User: What surface of the target does this binder cover?

Expert: A mostly helical face of a ferritin family protein from Spirochaetota, where hydrophobic side chains lie among charged ones.

User: The target is MDLFDVAIKMEMEGARFYRELASKTSSEGIKRIFTMLAEDEERHRKTFEAMQRGATLPPLEGVAEVTKAIKIFKDLEKSEFLSVERHLVLYQYALEIEQKSIEFYQEELKTMTNEHQKEALEKIIGEEKEHYNLIDDIMIMVENPERWVEDAEFGIRNEY

The starting binder, an 86-residue minibinder, is DDDDVILEKTFEHKGREYTVRISEDSVVVEGKGASEDDEQAILEAGYPFVKKKRQYGFIKSFDIYQNDDGNLVLVVEFDDDDDDDQ

Folding the sequences together gives this model.
Amino acid sequence: MDLFDVAIKMEMEGARFYRELASKTSSEGIKRIFTMLAEDEERHRKTFEAMQRGATLPPLEGVAEVTKAIKIFKDLEKSEFLSVERHLVLYQYALEIEQKSIEFYQEELKTMTNEHQKEALEKIIGEEKEHYNLIDDIMIMVENPERWVEDAEFGIRNEY
Amino acid sequence: DDDDVILEKTFEHKGREYTVRISEDSVVVEGKGASEDDEQAILEAGYPFVKKKRQYGFIKSFDIYQNDDGNLVLVVEFDDDDDDDQ
Repeated sequence: MDLFDVAIKMEMEGARFYRELASKTSSEGIKRIFTMLAEDEERHRKTFEAMQRGATLPPLEGVAEVTKAIKIFKDLEKSEFLSVERHLVLYQYALEIEQKSIEFYQEELKTMTNEHQKEALEKIIGEEKEHYNLIDDIMIMVENPERWVEDAEFGIRNEY
Repeated sequence: DDDDVILEKTFEHKGREYTVRISEDSVVVEGKGASEDDEQAILEAGYPFVKKKRQYGFIKSFDIYQNDDGNLVLVVEFDDDDDDDQ
């Protein structure tokens, strides 16, 4: 019972925070990224609410919003990262929110016995790790702008 | 408001004076500074206090604005670990 209460609060914190980040940027691409991450967090919250009620779990299969957000990130223009520079500490908060969730969920996974709940939690953990990596990548691009030029020059994007 | 303040502290960060006011459900940081270039600095100045309060709660919202005195203000509001969901 307390496990799901904490999880619901963590997901609500994440969703609220990502919507605040989306509201603070002038970049439409960054705004869309954080709106999509907020939608993932809302879907996670609904899953934990269903677990708490003993209800049928919503499907977590299919494409998470973070998968679409990663594609937007790869297409961002350099100028869109300038809006991130003014609020880097907010991105640090976002990393910590995700890390706190990942650590809590991984610990709870060790003692969970319901196989459907375990499968859903494993998928949520994977999505939270993708959230973390995306935010970290955004911060790296802001802190190391010359890295953008090097990647573009080497044609690293052959899979595009 | 002022009546609900648990802790008030004045300190310097990157050459600017800040005052932090911690209440049951908020962290408020006020600093002399009036430009958008100062938003990163005030977020940095407030970070240790917000991080400590997150140990016992969850961020509900935040805002940065310039008050009537021309000072920049960071307001972070929290949902605590209240028992209402238990």

How are swaps in the binder judged?

Expert: Each design is compared with the running best, initially the starting binder. All structures and binding effects are computed, not measured.

User: Do E39G, F62Y and Q86N together hurt binding?

Expert: Yes, predicted binding falls sharply. Binder helix residue E39 hydrogen-bonds to target H87, strand residue F62 rests against target F17, E20, K24 and L90, and loop residue Q86 hardly reaches the target. The variant has no reliable placement, so the cause is unresolved.

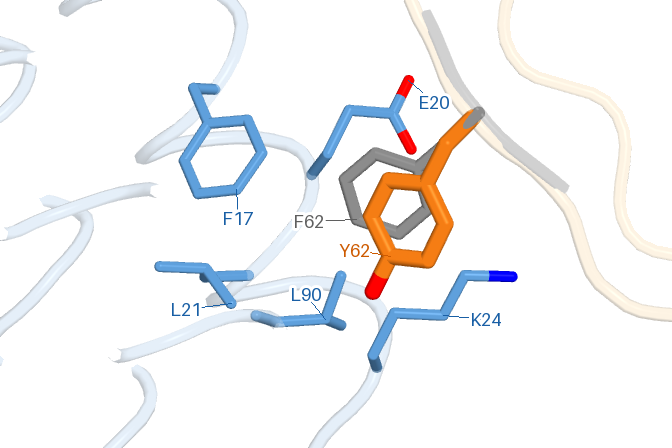
F62Y, overlaid on the earlier pose near target F17 and L90, with the old side chain gray, the new orange and target residues blue. Only one of the repeated predictions is pictured each time, with dashes for its possible hydrogen bonds; only those that persist from model to model count as bonds in the text.

User: With E36W, Q40I and D63E, would binding get stronger?

Expert: No, it is predicted to weaken. Binder loop residue E36 forms a salt bridge with target R86, helix residue Q40 hydrogen-bonds to target L88's backbone, and D63 has no lasting contact. Tryptophan and isoleucine cannot reproduce those polar links, a plausible cost, though the new pose is uncertain.

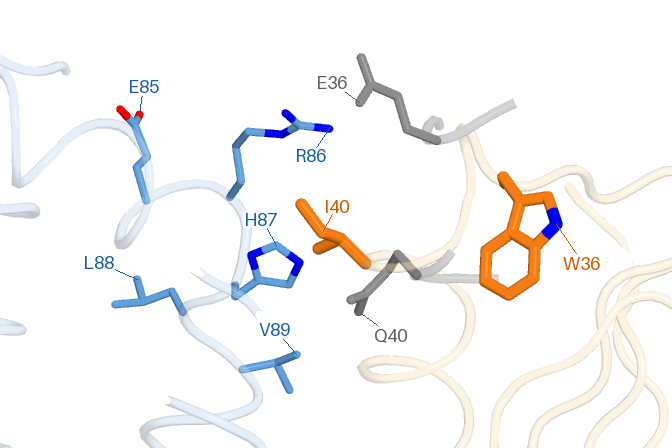
Q40I and E36W near target R86 and L88.

User: Do Q40F, F58E and F62R make a better binder?

Expert: No, a far worse one by prediction, with no dependable pose. Besides removing Q40's amide, they put charges in place of two binder rings, including strand residue F58, which lies against target K9, M10 and E13. Lost hydrophobic packing may contribute.

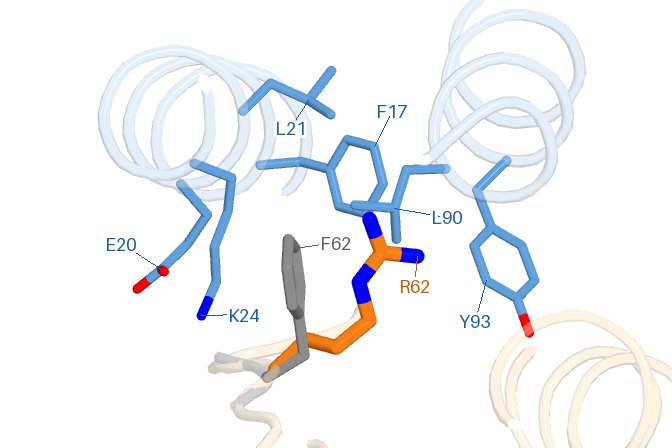
F62R, overlaid on the earlier pose near target F17, L90 and Y93.

User: Do F62H and D82N hurt binding?

Expert: Yes, predicted binding drops, and the placement is unclear. Binder loop residue D82 has no regular target contact, which casts suspicion on position 62. Its three replacements are all more polar than phenylalanine and may suit target F17 and L90 poorly, but none is tested alone.

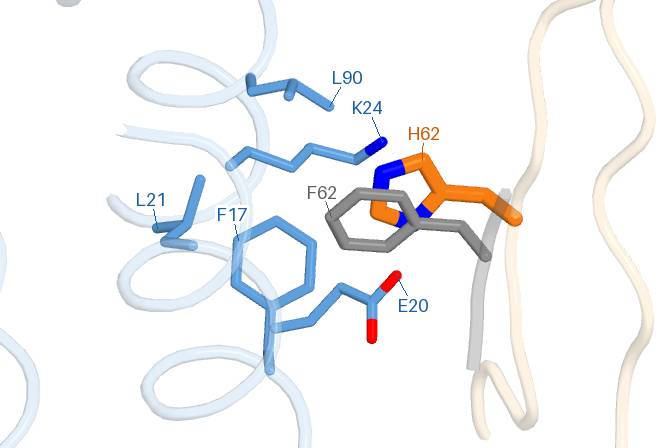
F62H near target F17 and L90.

User: Would I59N and D63W strengthen binding?

Expert: No, it is expected to weaken greatly, with no trustworthy pose. Binder strand residue I59 hydrogen-bonds to target E13 through its backbone, which asparagine could also do, and D63 has no stable partner. The contacts don't explain this loss.

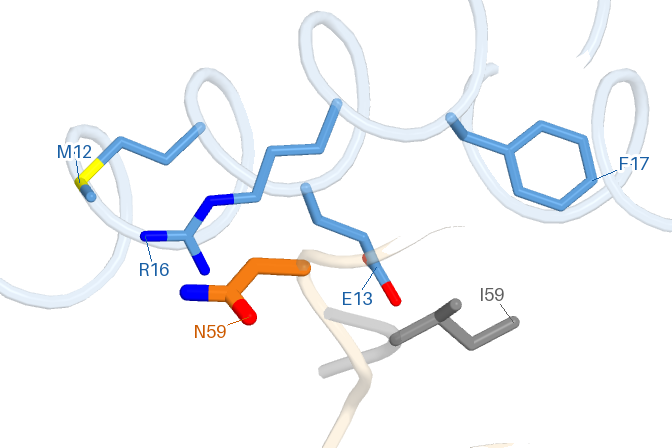
I59N, overlaid on the earlier pose near target E13 and R16.

User: Does K60L make a better binder?

Expert: No, it is predicted to be about the same. On the binder's strand, lysine only grazes target R16, while leucine makes a backbone hydrogen bond to it. That bond needs no particular side chain. K60 stays.

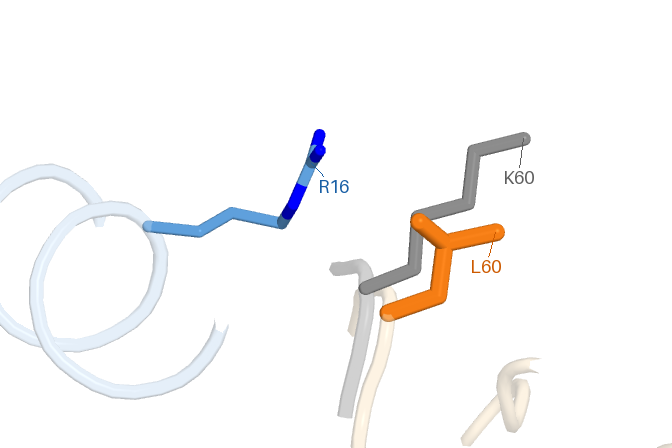
K60L beside target R16.

User: Does Y47F hurt binding?

Expert: No, predicted binding is essentially unchanged. In the binder's helix, Y47 contacts target V89, Q92, Y93 and E96, hydrogen-bonding to the last. Phenylalanine loses that bond and the V89 contact but gains a backbone bond to Y93. Binder R54 also gains a salt bridge to target E96, so the changes may cancel. The starting binder remains the running best.

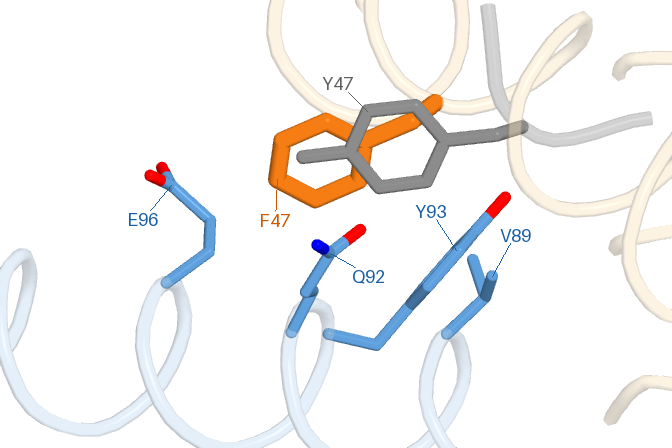
Y47F beside target Q92, Y93 and E96.

User: With Q40E and D81M, would binding get stronger?

Expert: Yes, in the prediction, and this becomes the running best. Binder Q40 hydrogen-bonds to target L88's backbone, whereas E40 bonds to the backbones of both L88 and V89. A carboxylate is well suited to accepting bonds from backbone NH groups. Binder loop position 81 only brushes the target either way, so E40 is the likelier contributor, though it isn't isolated.

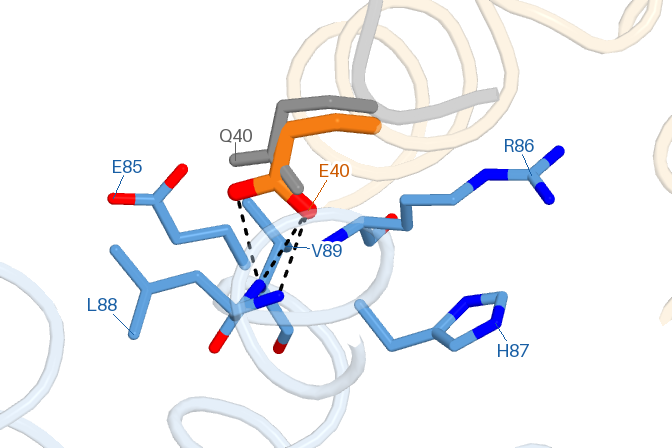
Q40E beside target L88 and V89.

User: Does G46F make a better binder?

Expert: No, a much worse one computationally, with no credible pose. Binder helix residue G46 just skims target Y93. Glycine has no side chain, so there may be no room here for a ring.

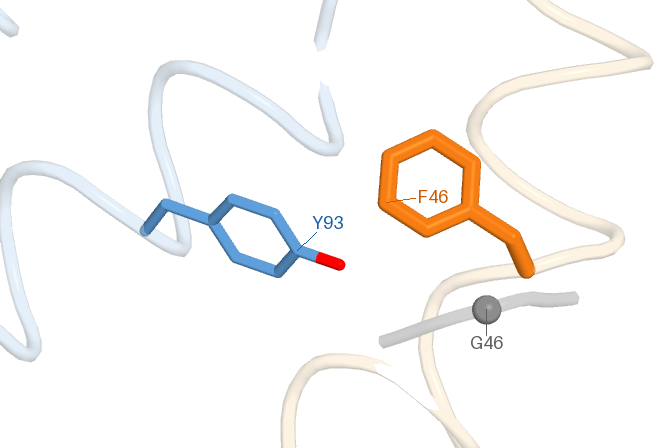
G46F near target Y93.

User: Does R54L hurt binding?

Expert: No, it is predicted to help, and joins the running best. Binder helix residue R54 forms a salt bridge with target E13 but sits near positively charged target K100. Leucine gives up the bridge while keeping the packing against target I97 and the backbone bond to K100. Removing the repulsion and offering I97 a nonpolar partner probably outweighs the loss.

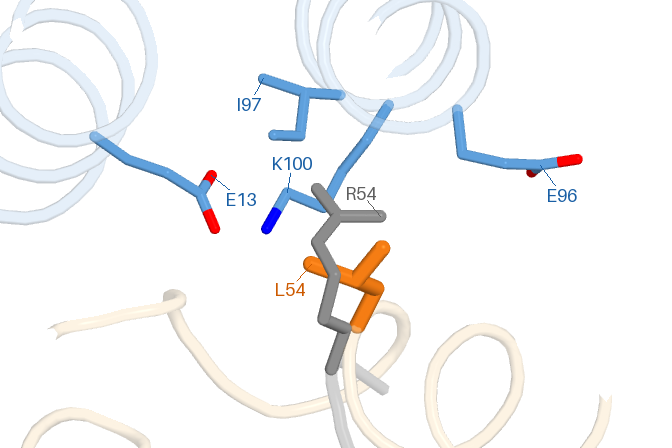
R54L among target E13, I97 and K100.

User: Would K51A strengthen binding?

Expert: No, predicted binding weakens. Binder helix residue K51 lies along target E96 and forms a salt bridge with it, while alanine scarcely reaches it. Other contacts shift too, but losing that charge pair is the simplest explanation.

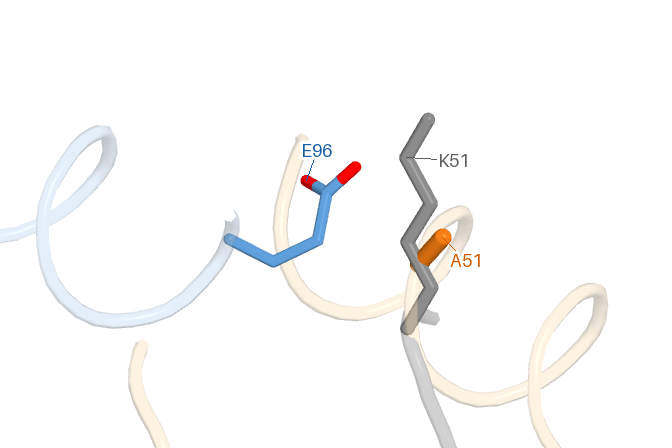
K51A beside target E96.

User: Do L43F and K51R make a better binder?

Expert: No, the prediction is far worse. Both helix positions keep their partners: F43 meets target V89, L90 and Y93, and R51 pairs with target E96. However, binder E40 loses both hydrogen bonds to the target's backbone. The added bulk may displace the helix, though neither swap can be singled out.

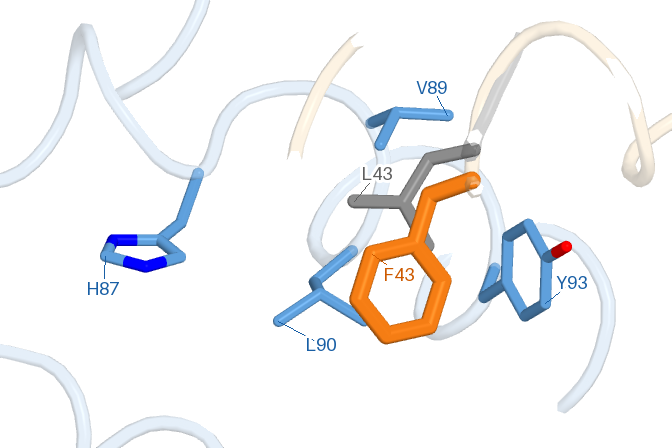
L43F among target V89, L90 and Y93.

User: Does Y47F hurt binding in the present running best?

Expert: No, here it is predicted to help, and is kept. Phenylalanine again loses the hydrogen bond to target E96 and the V89 contact, while staying against Q92, Y93 and E96. The contacts don't explain the gain, but the binder now carries E40, L54 and M81, so the effect evidently depends on context.

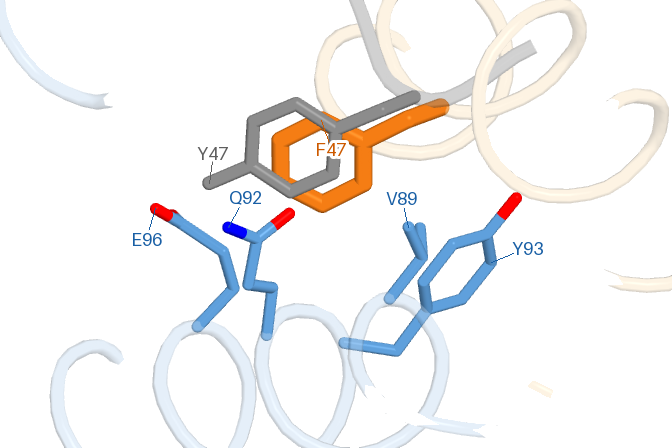
Y47F beside target V89, Q92, Y93 and E96.

User: With K14N, S61G and D79E, would binding get stronger?

Expert: Yes, predicted binding improves, and all three carry forward. Binder strand residue D79 hardly reaches target K9, while the longer E79 lies against it and forms a salt bridge. Binder position 14 has no lasting contact either way, and G61 loses a faint touch on target R16. The new bridge is the likeliest reason, without being tested alone.

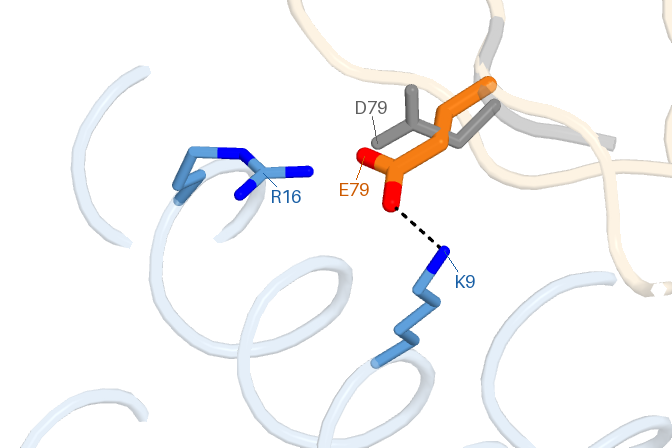
D79E near target K9 and R16.

User: Do E39L, E44M and D83F make a better binder?

Expert: No, a worse one as modelled. In the binder's helix, L39 sits closer against target H87, and M44 keeps the contact with target V89. Loop position 83 trades target M1 for L3, V6 and F104, while binder F62 loses target K24. The added hydrophobic contact doesn't pay off, and the contacts don't say why.

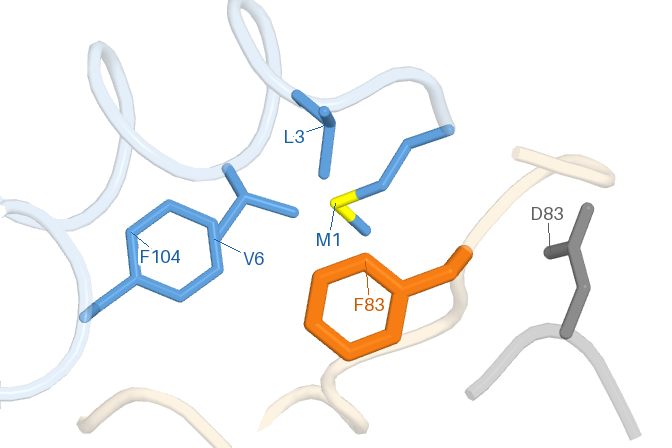
D83F near target M1, L3, V6 and F104, with the old binder overlaid on the new pose.

User: Do E40Q and F47Y hurt binding?

Expert: Yes, restoring these starting residues lowers predicted binding. Binder Q40 keeps both bonds to the target's backbone but loses packing on H87 and L88, and Y47 regains its bond to target E96. Binder I59 and K60 also lose backbone bonds to target R16. The result supports E40 and F47 as a pair, and suggests those two bonds aren't all that matters at position 40.

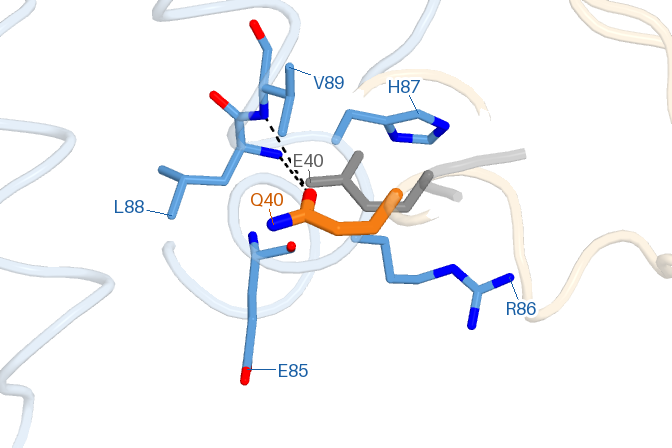
E40Q beside target H87, L88 and V89.

User: Which design is best overall?

Expert: The one carrying K14N, Q40E, Y47F, R54L, S61G, D79E and D81M. It is predicted to bind far better than the start, with a confidently modelled interface.

Its sequence is DDDDVILEKTFEHNGREYTVRISEDSVVVEGKGASEDDEEAILEAGFPFVKKKLQYGFIKGFDIYQNDDGNLVLVVEFEDMDDDDQ

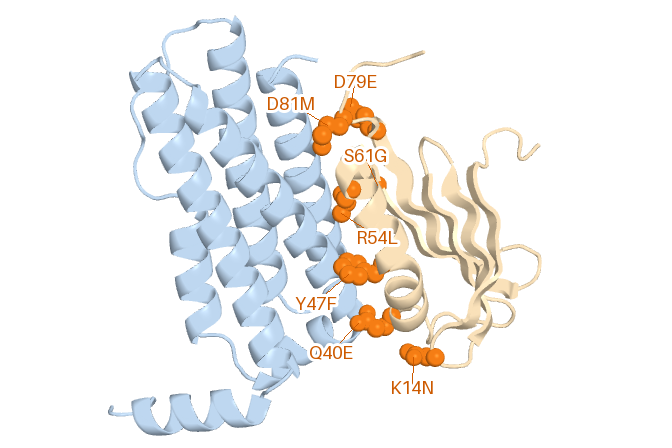
The final complex, with the target pale blue, the binder pale orange and side chains that differ from the start as orange spheres.

User: What does this target want from a binder?

Expert: The predictions favor a helix with a nonpolar face: binder L43, F47, V50 and L54 covering target V89, L90, Y93 and I97. Around it they favor well-placed charges, with binder E40 at the backbone of target L88 and V89, binder K51 opposite target E96, and probably binder E79 reaching target K9.

On the neighboring strand, the favored design keeps rings at binder 58 and 62, against target M10 and F17 respectively, and backbone bonds from positions 59 and 60 to target R16.

The predictions argue against a bulky residue at binder 46, arginine at 54 near target K100, and trimming K51 to alanine. More tentatively, since these swaps come in groups, they discourage polar replacements at 58, 59 and 62, enlarging 43 and 51 together, and trading the acidic or amide residues at the interface's edge for hydrophobic ones.